# Designing around His108: a minibinder for pectate lyase, step by step

His108 of the target sits on an exposed loop, a ring that can both stack and hydrogen-bond. Around it, the loop from Thr106 to Glu112 offers small residues and open backbone. Acidic Asp122, Glu156 and Asp161 lie close by, with basic Lys144 also within the site. Pro71 and Trp116 add nonpolar surface further out.

The target is a pectate lyase, one of the enzymes that cut the pectin of plant cell walls. Every structure and every binding outcome below is computed, not measured, so whether any of these designs really binds is unknown.

Target sequence: MNRKIALRTAVGGSAMALAIFSTAYVAEATTAEPKDTGALAKMSHSAAAKKLSDAGIGIRSSGGCSDRNNPTCTSLEQVNSASIDGAITLKGASKCDLTVTGGTETGHASGEFSHWNGYKLDFAMTGCLSSYVKNTFTSIGGNKWQSGSGNIYFDESNHWDVTFHNCGGCLDGGKG

The binder is a 69-residue helical minibinder. Its helix 1 supplies most of the contacts, and helices 2 and 3 add more around the edges.

Starting design: SIEDASEDEMEEMFFEFREDLAKGKVSKAVLEALKEYAKKAPKASDKERKRMDKEFLKFVRDDKKRRGQ

Computed backbone of the complex, before any changes:
Amino acid sequence: MNRKIALRTAVGGSAMALAIFSTAYVAEATTAEPKDTGALAKMSHSAAAKKLSDAGIGIRSSGGCSDRNNPTCTSLEQVNSASIDGAITLKGASKCDLTVTGGTETGHASGEFSHWNGYKLDFAMTGCLSSYVKNTFTSIGGNKWQSGSGNIYFDESNHWDVTFHNCGGCLDGGKG
Amino acid sequence: SIEDASEDEMEEMFFEFREDLAKGKVSKAVLEALKEYAKKAPKASDKERKRMDKEFLKFVRDDKKRRGQ
Repeated sequence: MNRKIALRTAVGGSAMALAIFSTAYVAEATTAEPKDTGALAKMSHSAAAKKLSDAGIGIRSSGGCSDRNNPTCTSLEQVNSASIDGAITLKGASKCDLTVTGGTETGHASGEFSHWNGYKLDFAMTGCLSSYVKNTFTSIGGNKWQSGSGNIYFDESNHWDVTFHNCGGCLDGGKG
Repeated sequence: SIEDASEDEMEEMFFEFREDLAKGKVSKAVLEALKEYAKKAPKASDKERKRMDKEFLKFVRDDKKRRGQ
């Protein structure tokens, strides 16, 4: 049986016992909690940077570095995989050139959905990106636009500060 | 005021700080405060980091005022 789904894994609460341990037991019988699955899985800088590069997304820092403890660097260390996936979706949908100019490095405001916690990326301000965001997403006031997946695009004048909630139309289920 | 700043306002203040830092327009005292902030903040709870953020940005603002910037 290909569990897991995907395997090994199944969710509990389905029993297929019909002799083989029921559907309800199988639906709940997820066997292993993957270490880094889902929207909150953390990535190393090198893995995240490779995914961005493979998608044609640039990374730039004023200090030319990726040290997470230096605010002039752009780091992706401990970024949520969903934030990187969200950036890649944005690239494909907008057709814009994208450059990440801020990630998980120190020197950003704290919060549950902060840069440091892996939820936010800064993108260089371009006419293409600004037109795409303002024409495609819903203005919610305060120089912010919200996508259908619940991501928040904040126009901070010199860059777009994007919070990747990626809850499919809800913000972690509505956390904002 | 910093004490009443929203997360968005705090982020804008941090952005201004990062620009000044990149241009070399911060004092040695601010650089030392940043070093201590960067050492402690990764290990702090979210509540404690919010307090540390406000203290750090207040220090930066007060330093700029003292230097006439």

At the start, the binder's Glu11 and Arg18 both reach His108, Phe14 lies against the same loop, and Asp8 forms a salt bridge with the target's Lys144. Each step below changes the parent, meaning the best design so far. A mutation is carried forward only if the prediction improves.

## Step 1: Asp53Glu

Asp53, on helix 3 of the binder, hydrogen-bonds to the target's Ser110, both to its side chain and to its backbone. The mutation to Glu keeps the negative charge and lengthens the side chain.

The mutant is a poorer predicted binder, and the parent stays. Glu53 keeps both hydrogen bonds and also touches Ala109, but Arg18 loses its packing on His108 and Leu21 its packing on Pro71. The longer side chain probably fits less well in a spot that suits Asp.

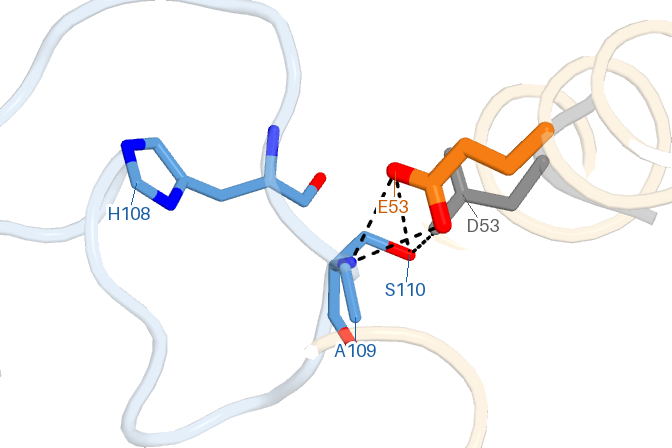
Close-up of Asp53Glu beside the target's His108, Ala109 and Ser110, with the old side chain in gray, the new one in orange and target residues in blue. The close-ups each come from a single predicted structure, whose polar contacts are dashed; some don't hold up in repeat predictions, and the text doesn't count them.

## Step 2: Glu11Tyr

Glu11, in helix 1, hydrogen-bonds to His108 and to the backbone of Ala109, and also packs against His108. It does this with three acidic target residues nearby: Asp122, Glu156 and Asp161. Tyr removes the charge and brings in a large aromatic ring.

This is predicted to diminish binding severely, so the parent is unchanged. The model does not settle on a reliable placement, so no new contacts can be read. A likely reason is that the bulky ring cannot replace the compact, charged side chain here, even though the nearby like charges are relieved.

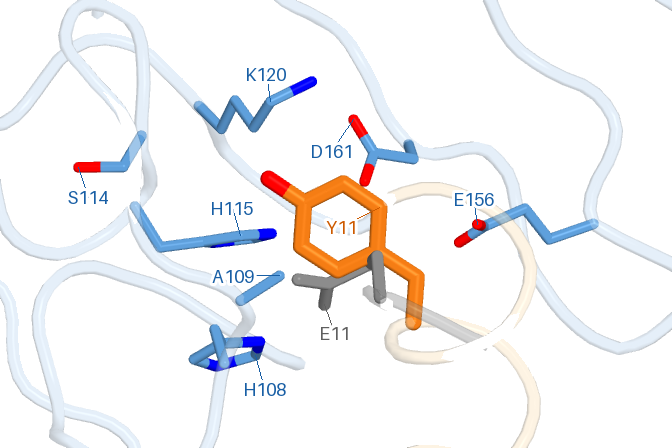
Close-up of Glu11Tyr with the target's His108, Ala109, His115, Lys120, Glu156 and Asp161.

## Step 3: Asp8Glu/Glu11Phe

Two helix 1 residues change together. Asp8 forms the salt bridge with Lys144 and packs on Phe154; Glu11 holds His108 and Ala109 as before. Glu8 would keep its charge, while Phe11 is wholly nonpolar.

The pair is predicted to destabilize the complex strongly, and neither mutation is kept. Again the binder has no dependable modelled position. Phe11 cannot make the side-chain hydrogen bonds of Glu11, which may contribute, but the two effects cannot be separated.

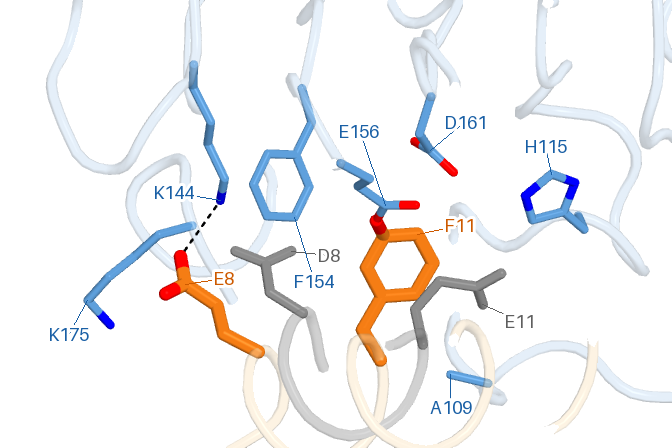
Close-up of Glu11Phe and Asp8Glu with the target's Ala109, Lys144, Phe154, Glu156 and Asp161.

## Step 4: Glu7Ala

Glu7, near the start of helix 1, makes only light contact with Ala109, Ser110 and Gly111 of the target. Ala cuts the side chain back to a single methyl group.

The mutant is a much poorer predicted binder, and the parent stays. Ala7 keeps just a faint touch on Ala109, while Arg49 gains packing on Ser110. Losing reach and charge may matter, though such slight contacts do not explain so large a drop.

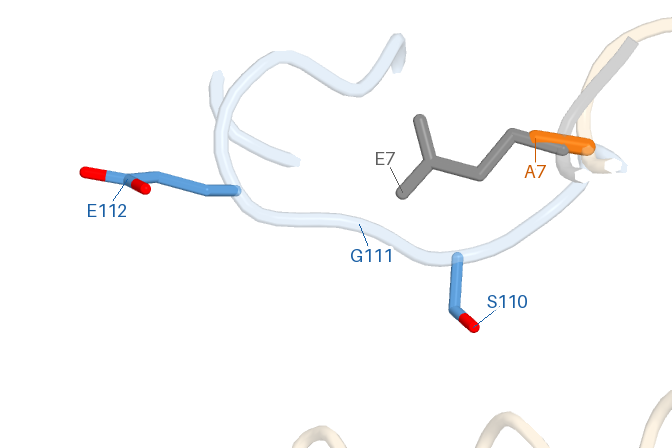
Close-up of Glu7Ala near the target's Ser110, Gly111 and Glu112.

## Step 5: Arg18Tyr/Arg49Ile

Arg18, on helix 1, is a busy residue: it packs on Pro71 and His108, hydrogen-bonds to His108 and to the backbone of Gly107, and forms a salt bridge with Asp122. Arg49, on helix 3, hydrogen-bonds to Ser110 and packs on Trp116. Both positive charges are removed.

Predicted binding falls sharply, and the parent keeps both arginines. No trustworthy arrangement emerges from the model. Losing two positive charges near an acidic patch is a plausible cause, but the share of each mutation is unknown.

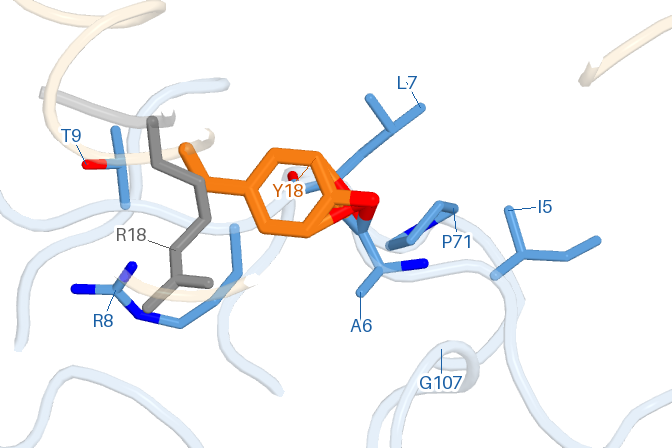
Close-up of Arg18Tyr with target residues including Arg8, Pro71 and Gly107.

## Step 6: Asp53Asn

Here Asp53 changes to Asn, which is almost the same size but neutral. The parent's Asp53 holds the side chain and backbone of Ser110.

The change is predicted to diminish binding, and Asp53 remains. Asn53 hydrogen-bonds to the backbone of His108 instead, and the contacts with Ser110 disappear. With size nearly constant, the lost charge is the likely culprit.

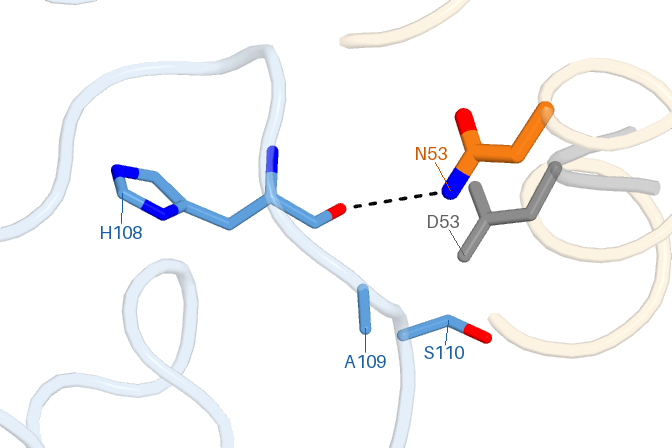
Close-up of Asp53Asn with the target's His108, Ala109 and Ser110.

## Step 7: Phe15Asn/Asp53Thr

Phe15, on helix 1, packs on Asn158 and His159 of the target. It becomes a small polar Asn, while Asp53, the partner of Ser110, becomes a neutral Thr.

The double mutant is a far poorer predicted binder, and the parent stands. Neither new side chain has a position worth interpreting. Asn15 lacks the aromatic surface of Phe15 and Thr53 lacks the charge of Asp53; either loss, or both, could be responsible.

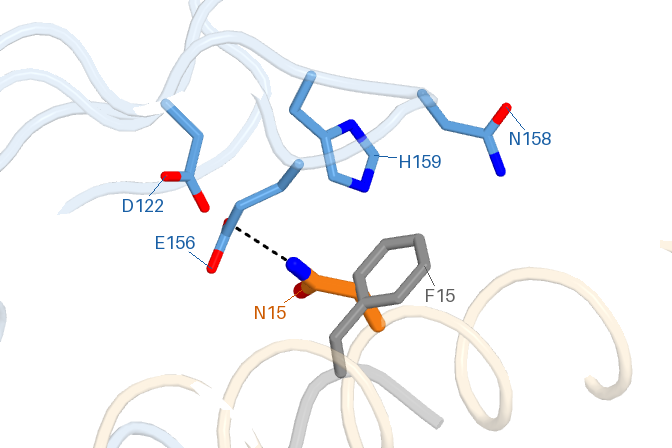
Close-up of Phe15Asn with the target's Asp122, Glu156, Asn158 and His159.

## Step 8: Glu7Thr

Glu7, with its light contacts to Ala109, Ser110 and Gly111, now becomes Thr, which is shorter and uncharged but still polar.

This is predicted to destabilize the complex, and the parent is retained. Thr7 still grazes Ala109 and Ser110, and Glu11 gains packing on Ala109. The lost charge or length may be to blame, but the contacts do not make the reason clear.

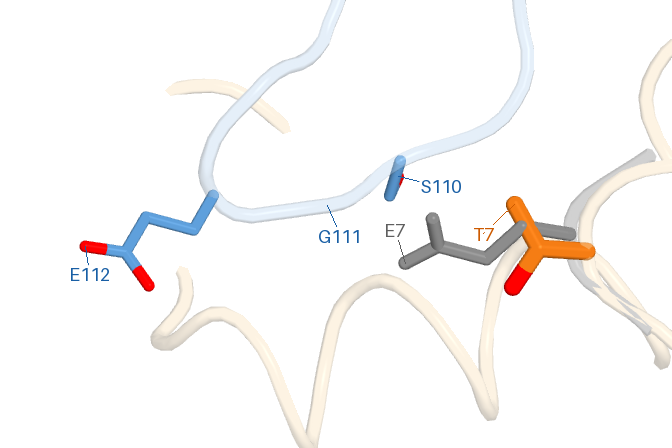
Close-up of Glu7Thr near the target's Ser110, Gly111 and Glu112.

## Step 9: Phe14Met

Phe14, on helix 1, lies against Gly107, His108 and Ala109 of the target. Met is also nonpolar, but flexible and without a ring.

Met14 makes a poorer predicted binder, so Phe14 stays. The whole binder shifts: Met14 rests on Pro71 and Gly107, and Asp8 loses both Lys144 and Phe154. Glu7 gains hydrogen bonds to Ser110, and Phe17 gains packing on Thr72. A flat aromatic ring seems to suit this loop better than a flexible chain.

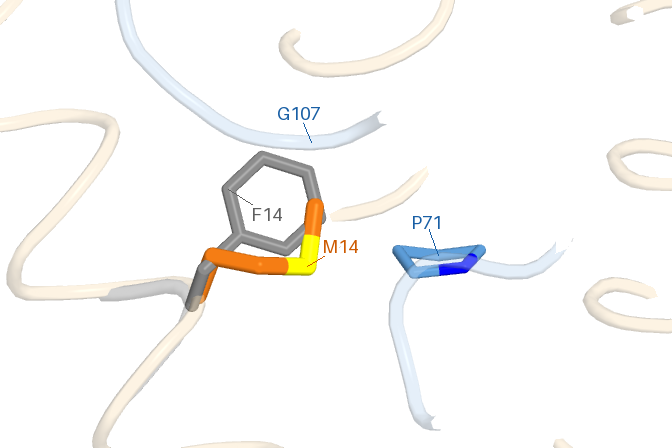
Close-up of Phe14Met near the target's Pro71 and Gly107, with the old binder laid onto the new pose.

## Step 10: Phe14His

The same Phe14 now becomes His, which keeps a ring but makes it smaller and polar.

Predicted binding is much weaker, and the parent does not change. Yet His14 is well connected: it packs on Pro71, Gly107 and His108 and hydrogen-bonds to His108 and to the backbone of Gly107. The binder shifts, and Arg18 loses its packing on Pro71 and its hydrogen bonds to those same two residues. His14 appears to take over Arg18's partners while giving up nonpolar surface.

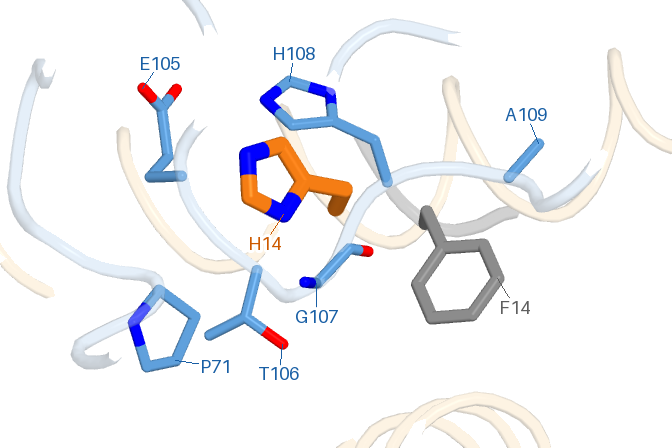
Close-up of Phe14His with the target's Pro71, Gly107, His108 and Ala109.

## Step 11: Glu19Gln

Glu19, on helix 1, only grazes Asn158 of the target. Gln has nearly the same size and shape but no charge.

The mutation is predicted to boost binding, and Gln19 joins the parent. The new side chain has no lasting contact with the target, so the contacts do not explain the gain.

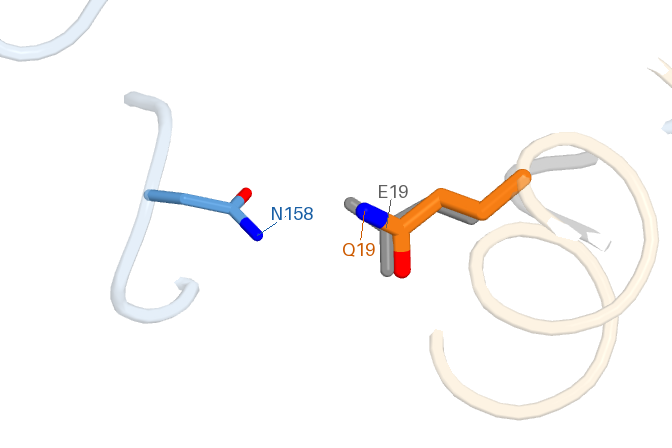
Close-up of Glu19Gln near the target's Asn158.

## Step 12: Ala22Leu

Ala22, also on helix 1, lightly touches Ser62 and Thr72. Leu extends the side chain with more nonpolar bulk.

Leu22 gives a better predicted binder and is carried forward alongside Gln19. It now packs properly on Ser62 and Thr72, although Arg18 loses its packing on His108. The larger nonpolar side chain probably covers surface that Ala left open.

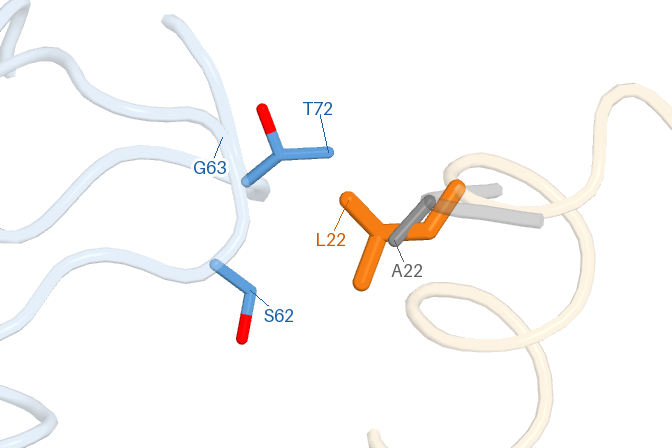
Close-up of Ala22Leu with the target's Ser62, Gly63 and Thr72.

## Step 13: Glu11Gln

Glu11 still holds His108 and the backbone of Ala109. Gln is its closest neutral relative, so this mutation tests charge with little change in size.

It is predicted to diminish binding by a wide margin, and Glu11 remains. Gln11 turns to Lys120, Glu156 and Asp161 for hydrogen bonds and drops its contacts with His108 and Ala109, while Arg18 regains packing on His108. The negative charge probably helps keep residue 11 on the loop.

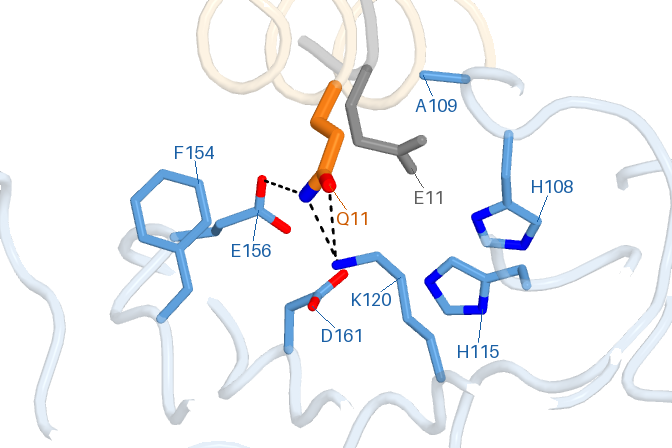
Close-up of Glu11Gln with the target's His108, Ala109, Lys120, Glu156 and Asp161.

## Step 14: Phe17Ile

Phe17, on helix 1, just brushes the target's Pro71. Ile is nonpolar too, but smaller and not aromatic.

The mutant is a far poorer predicted binder, and the parent keeps Phe17. Ile17 has no steady contact with the target, and new packing by Asp53 on Ser110 does not make up for it. The lost aromatic bulk may matter, but one faint contact cannot account for the size of the drop.

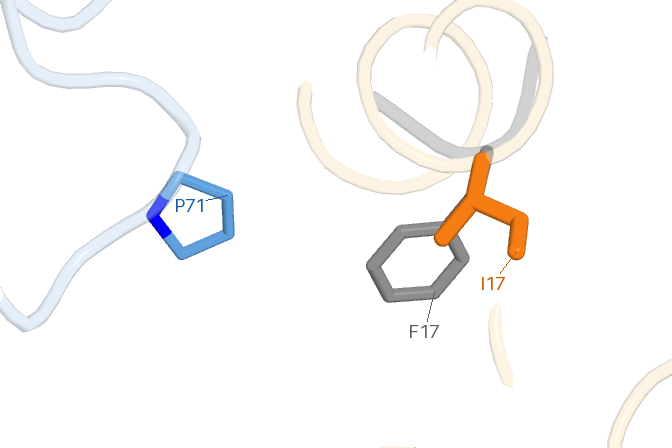
Close-up of Phe17Ile near the target's Pro71.

## Step 15: Phe15Tyr/Ala38Val

Phe15 packs on Asn158 and His159, and Tyr adds a hydroxyl group to that ring. On helix 2, Ala38 only grazes Asn69, and Val makes it somewhat larger.

Together they are predicted to stabilize the complex, and both enter the parent. Tyr15 keeps the packing and adds a hydrogen bond to Asn158, while Val38 now packs on Asn69. The added polar group and the added bulk each offer a plausible reason, but the credit cannot be divided between them.

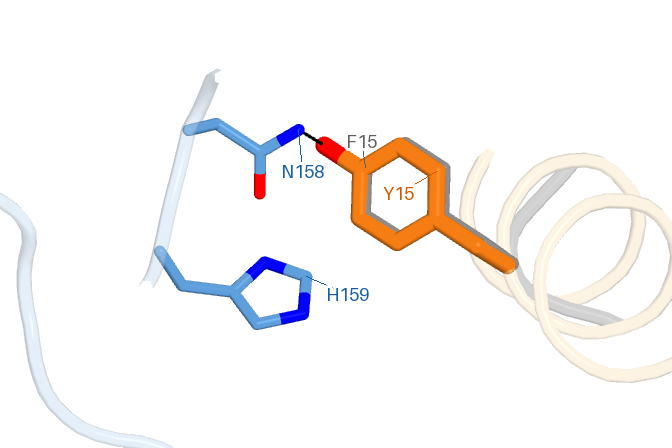
Close-up of Phe15Tyr with the target's Asn158 and His159.

## Step 16: Asp8Gln/Glu11Leu

Asp8 has its salt bridge with Lys144 and its packing on Phe154; Glu11 has its contacts with His108 and Ala109. Both negative charges are replaced, one by a polar side chain and one by a nonpolar one.

Predicted binding drops heavily, and the parent is kept. The binder shifts. Gln8 only skims Glu156, and Leu11 packs on His108, Ala109 and Gly176. Phe14 loses His108 and Ala109, and Tyr15 loses its hydrogen bond to Asn158. Missing charge is the likely theme, though the two mutations cannot be told apart.

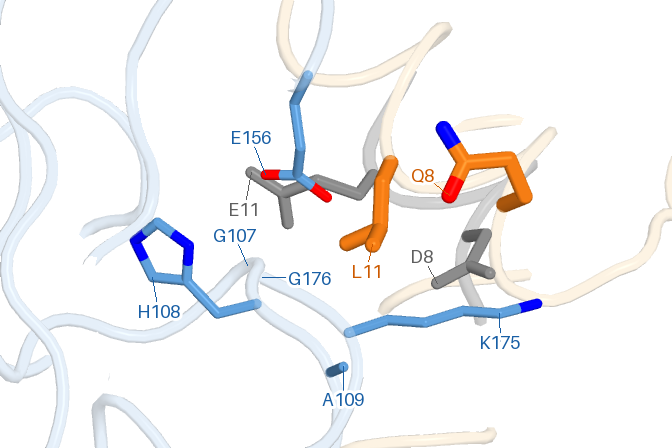
Close-up of Glu11Leu and Asp8Gln with the target's His108, Ala109, Glu156 and Gly176, the old binder laid onto the new pose.

## Step 17: Asp46Asn

Asp46, on helix 3, hydrogen-bonds to Asn117 of the target. Asn removes the charge at almost constant size.

The two versions are predicted to bind about equally well, so the parent stays as it is. Asn46 keeps the hydrogen bond to Asn117, which suggests that polarity matters more than charge here.

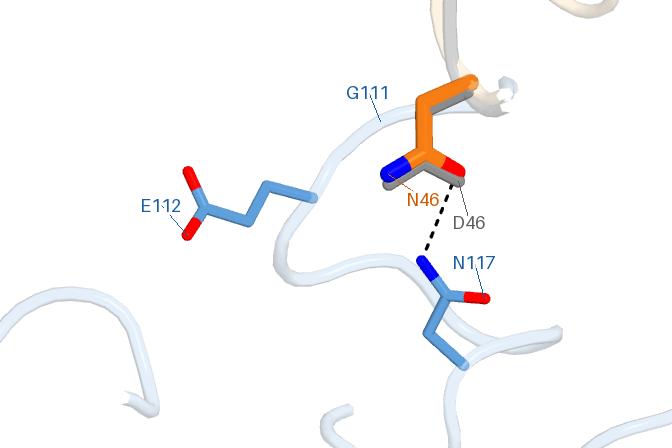
Close-up of Asp46Asn with the target's Gly111, Glu112 and Asn117.

## Step 18: Phe14Ile

Phe14 packs on Gly107, His108 and Ala109. Ile is nonpolar, but smaller and branched, with no ring.

It is predicted to destabilize the complex greatly, and Phe14 stays. The binder shifts, leaving Ile14 on Pro71 alone. Asp8 loses Lys144 and Phe154, and Tyr15 loses its hydrogen bond to Asn158, while Glu7 gains contacts with Ala109 and Ser110. Ile probably offers too little flat surface for the loop.

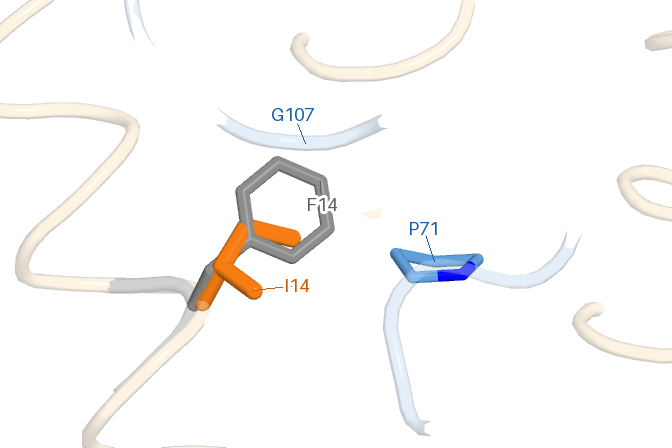
Close-up of Phe14Ile near the target's Pro71 and Gly107, with the old binder laid onto the new pose.

## The final design

The best design is the parent from step 15, carrying Glu19Gln, Ala22Leu, Phe15Tyr and Ala38Val. It is a much better predicted binder than the starting design.

Final design: SIEDASEDEMEEMFYEFRQDLLKGKVSKAVLEALKEYVKKAPKASDKERKRMDKEFLKFVRDDKKRRGQ

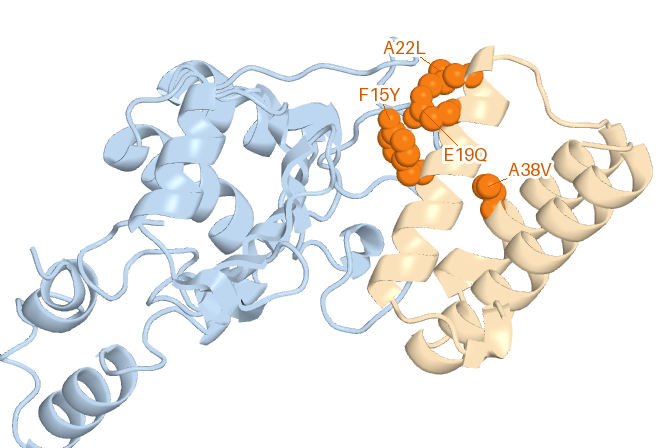
The whole final complex, with the target in pale blue, the binder in pale orange and the side chains that differ from the start shown as orange spheres.

## What this target wants from a binder

The loop around His108 carries the interface. At position 11 the predictions favor Glu: Tyr and Gln each fail alone, and Phe and Leu fail alongside changes at position 8. Nearby acidic target residues are therefore not reason enough to remove a negative charge. At position 14 they favor Phe, since Met, His and Ile all do worse. His14 also shows that more contacts need not mean better predicted binding.

Facing Ser110, position 53 wants a short, negatively charged side chain; Glu and Asn are both poorer, and Thr fails in a pair. Glu7 and Phe17 are also best left alone, despite their light contacts.

Asp8, Arg18 and Arg49 make sensible charged or polar contacts, but they changed only in pairs, so the case for keeping them is less certain.

Gains are predicted at the edges. Leu22 fills space near Ser62 and Thr72, and Gln19 helps for reasons the contacts do not show. Tyr15 beside Asn158 and Val38 beside Asn69 help as a pair. Position 46 accepts Asp or Asn. Overall, the predictions favor keeping the charged and aromatic core around His108 and adding modest, well-matched bulk or polarity where the parent only grazes the target.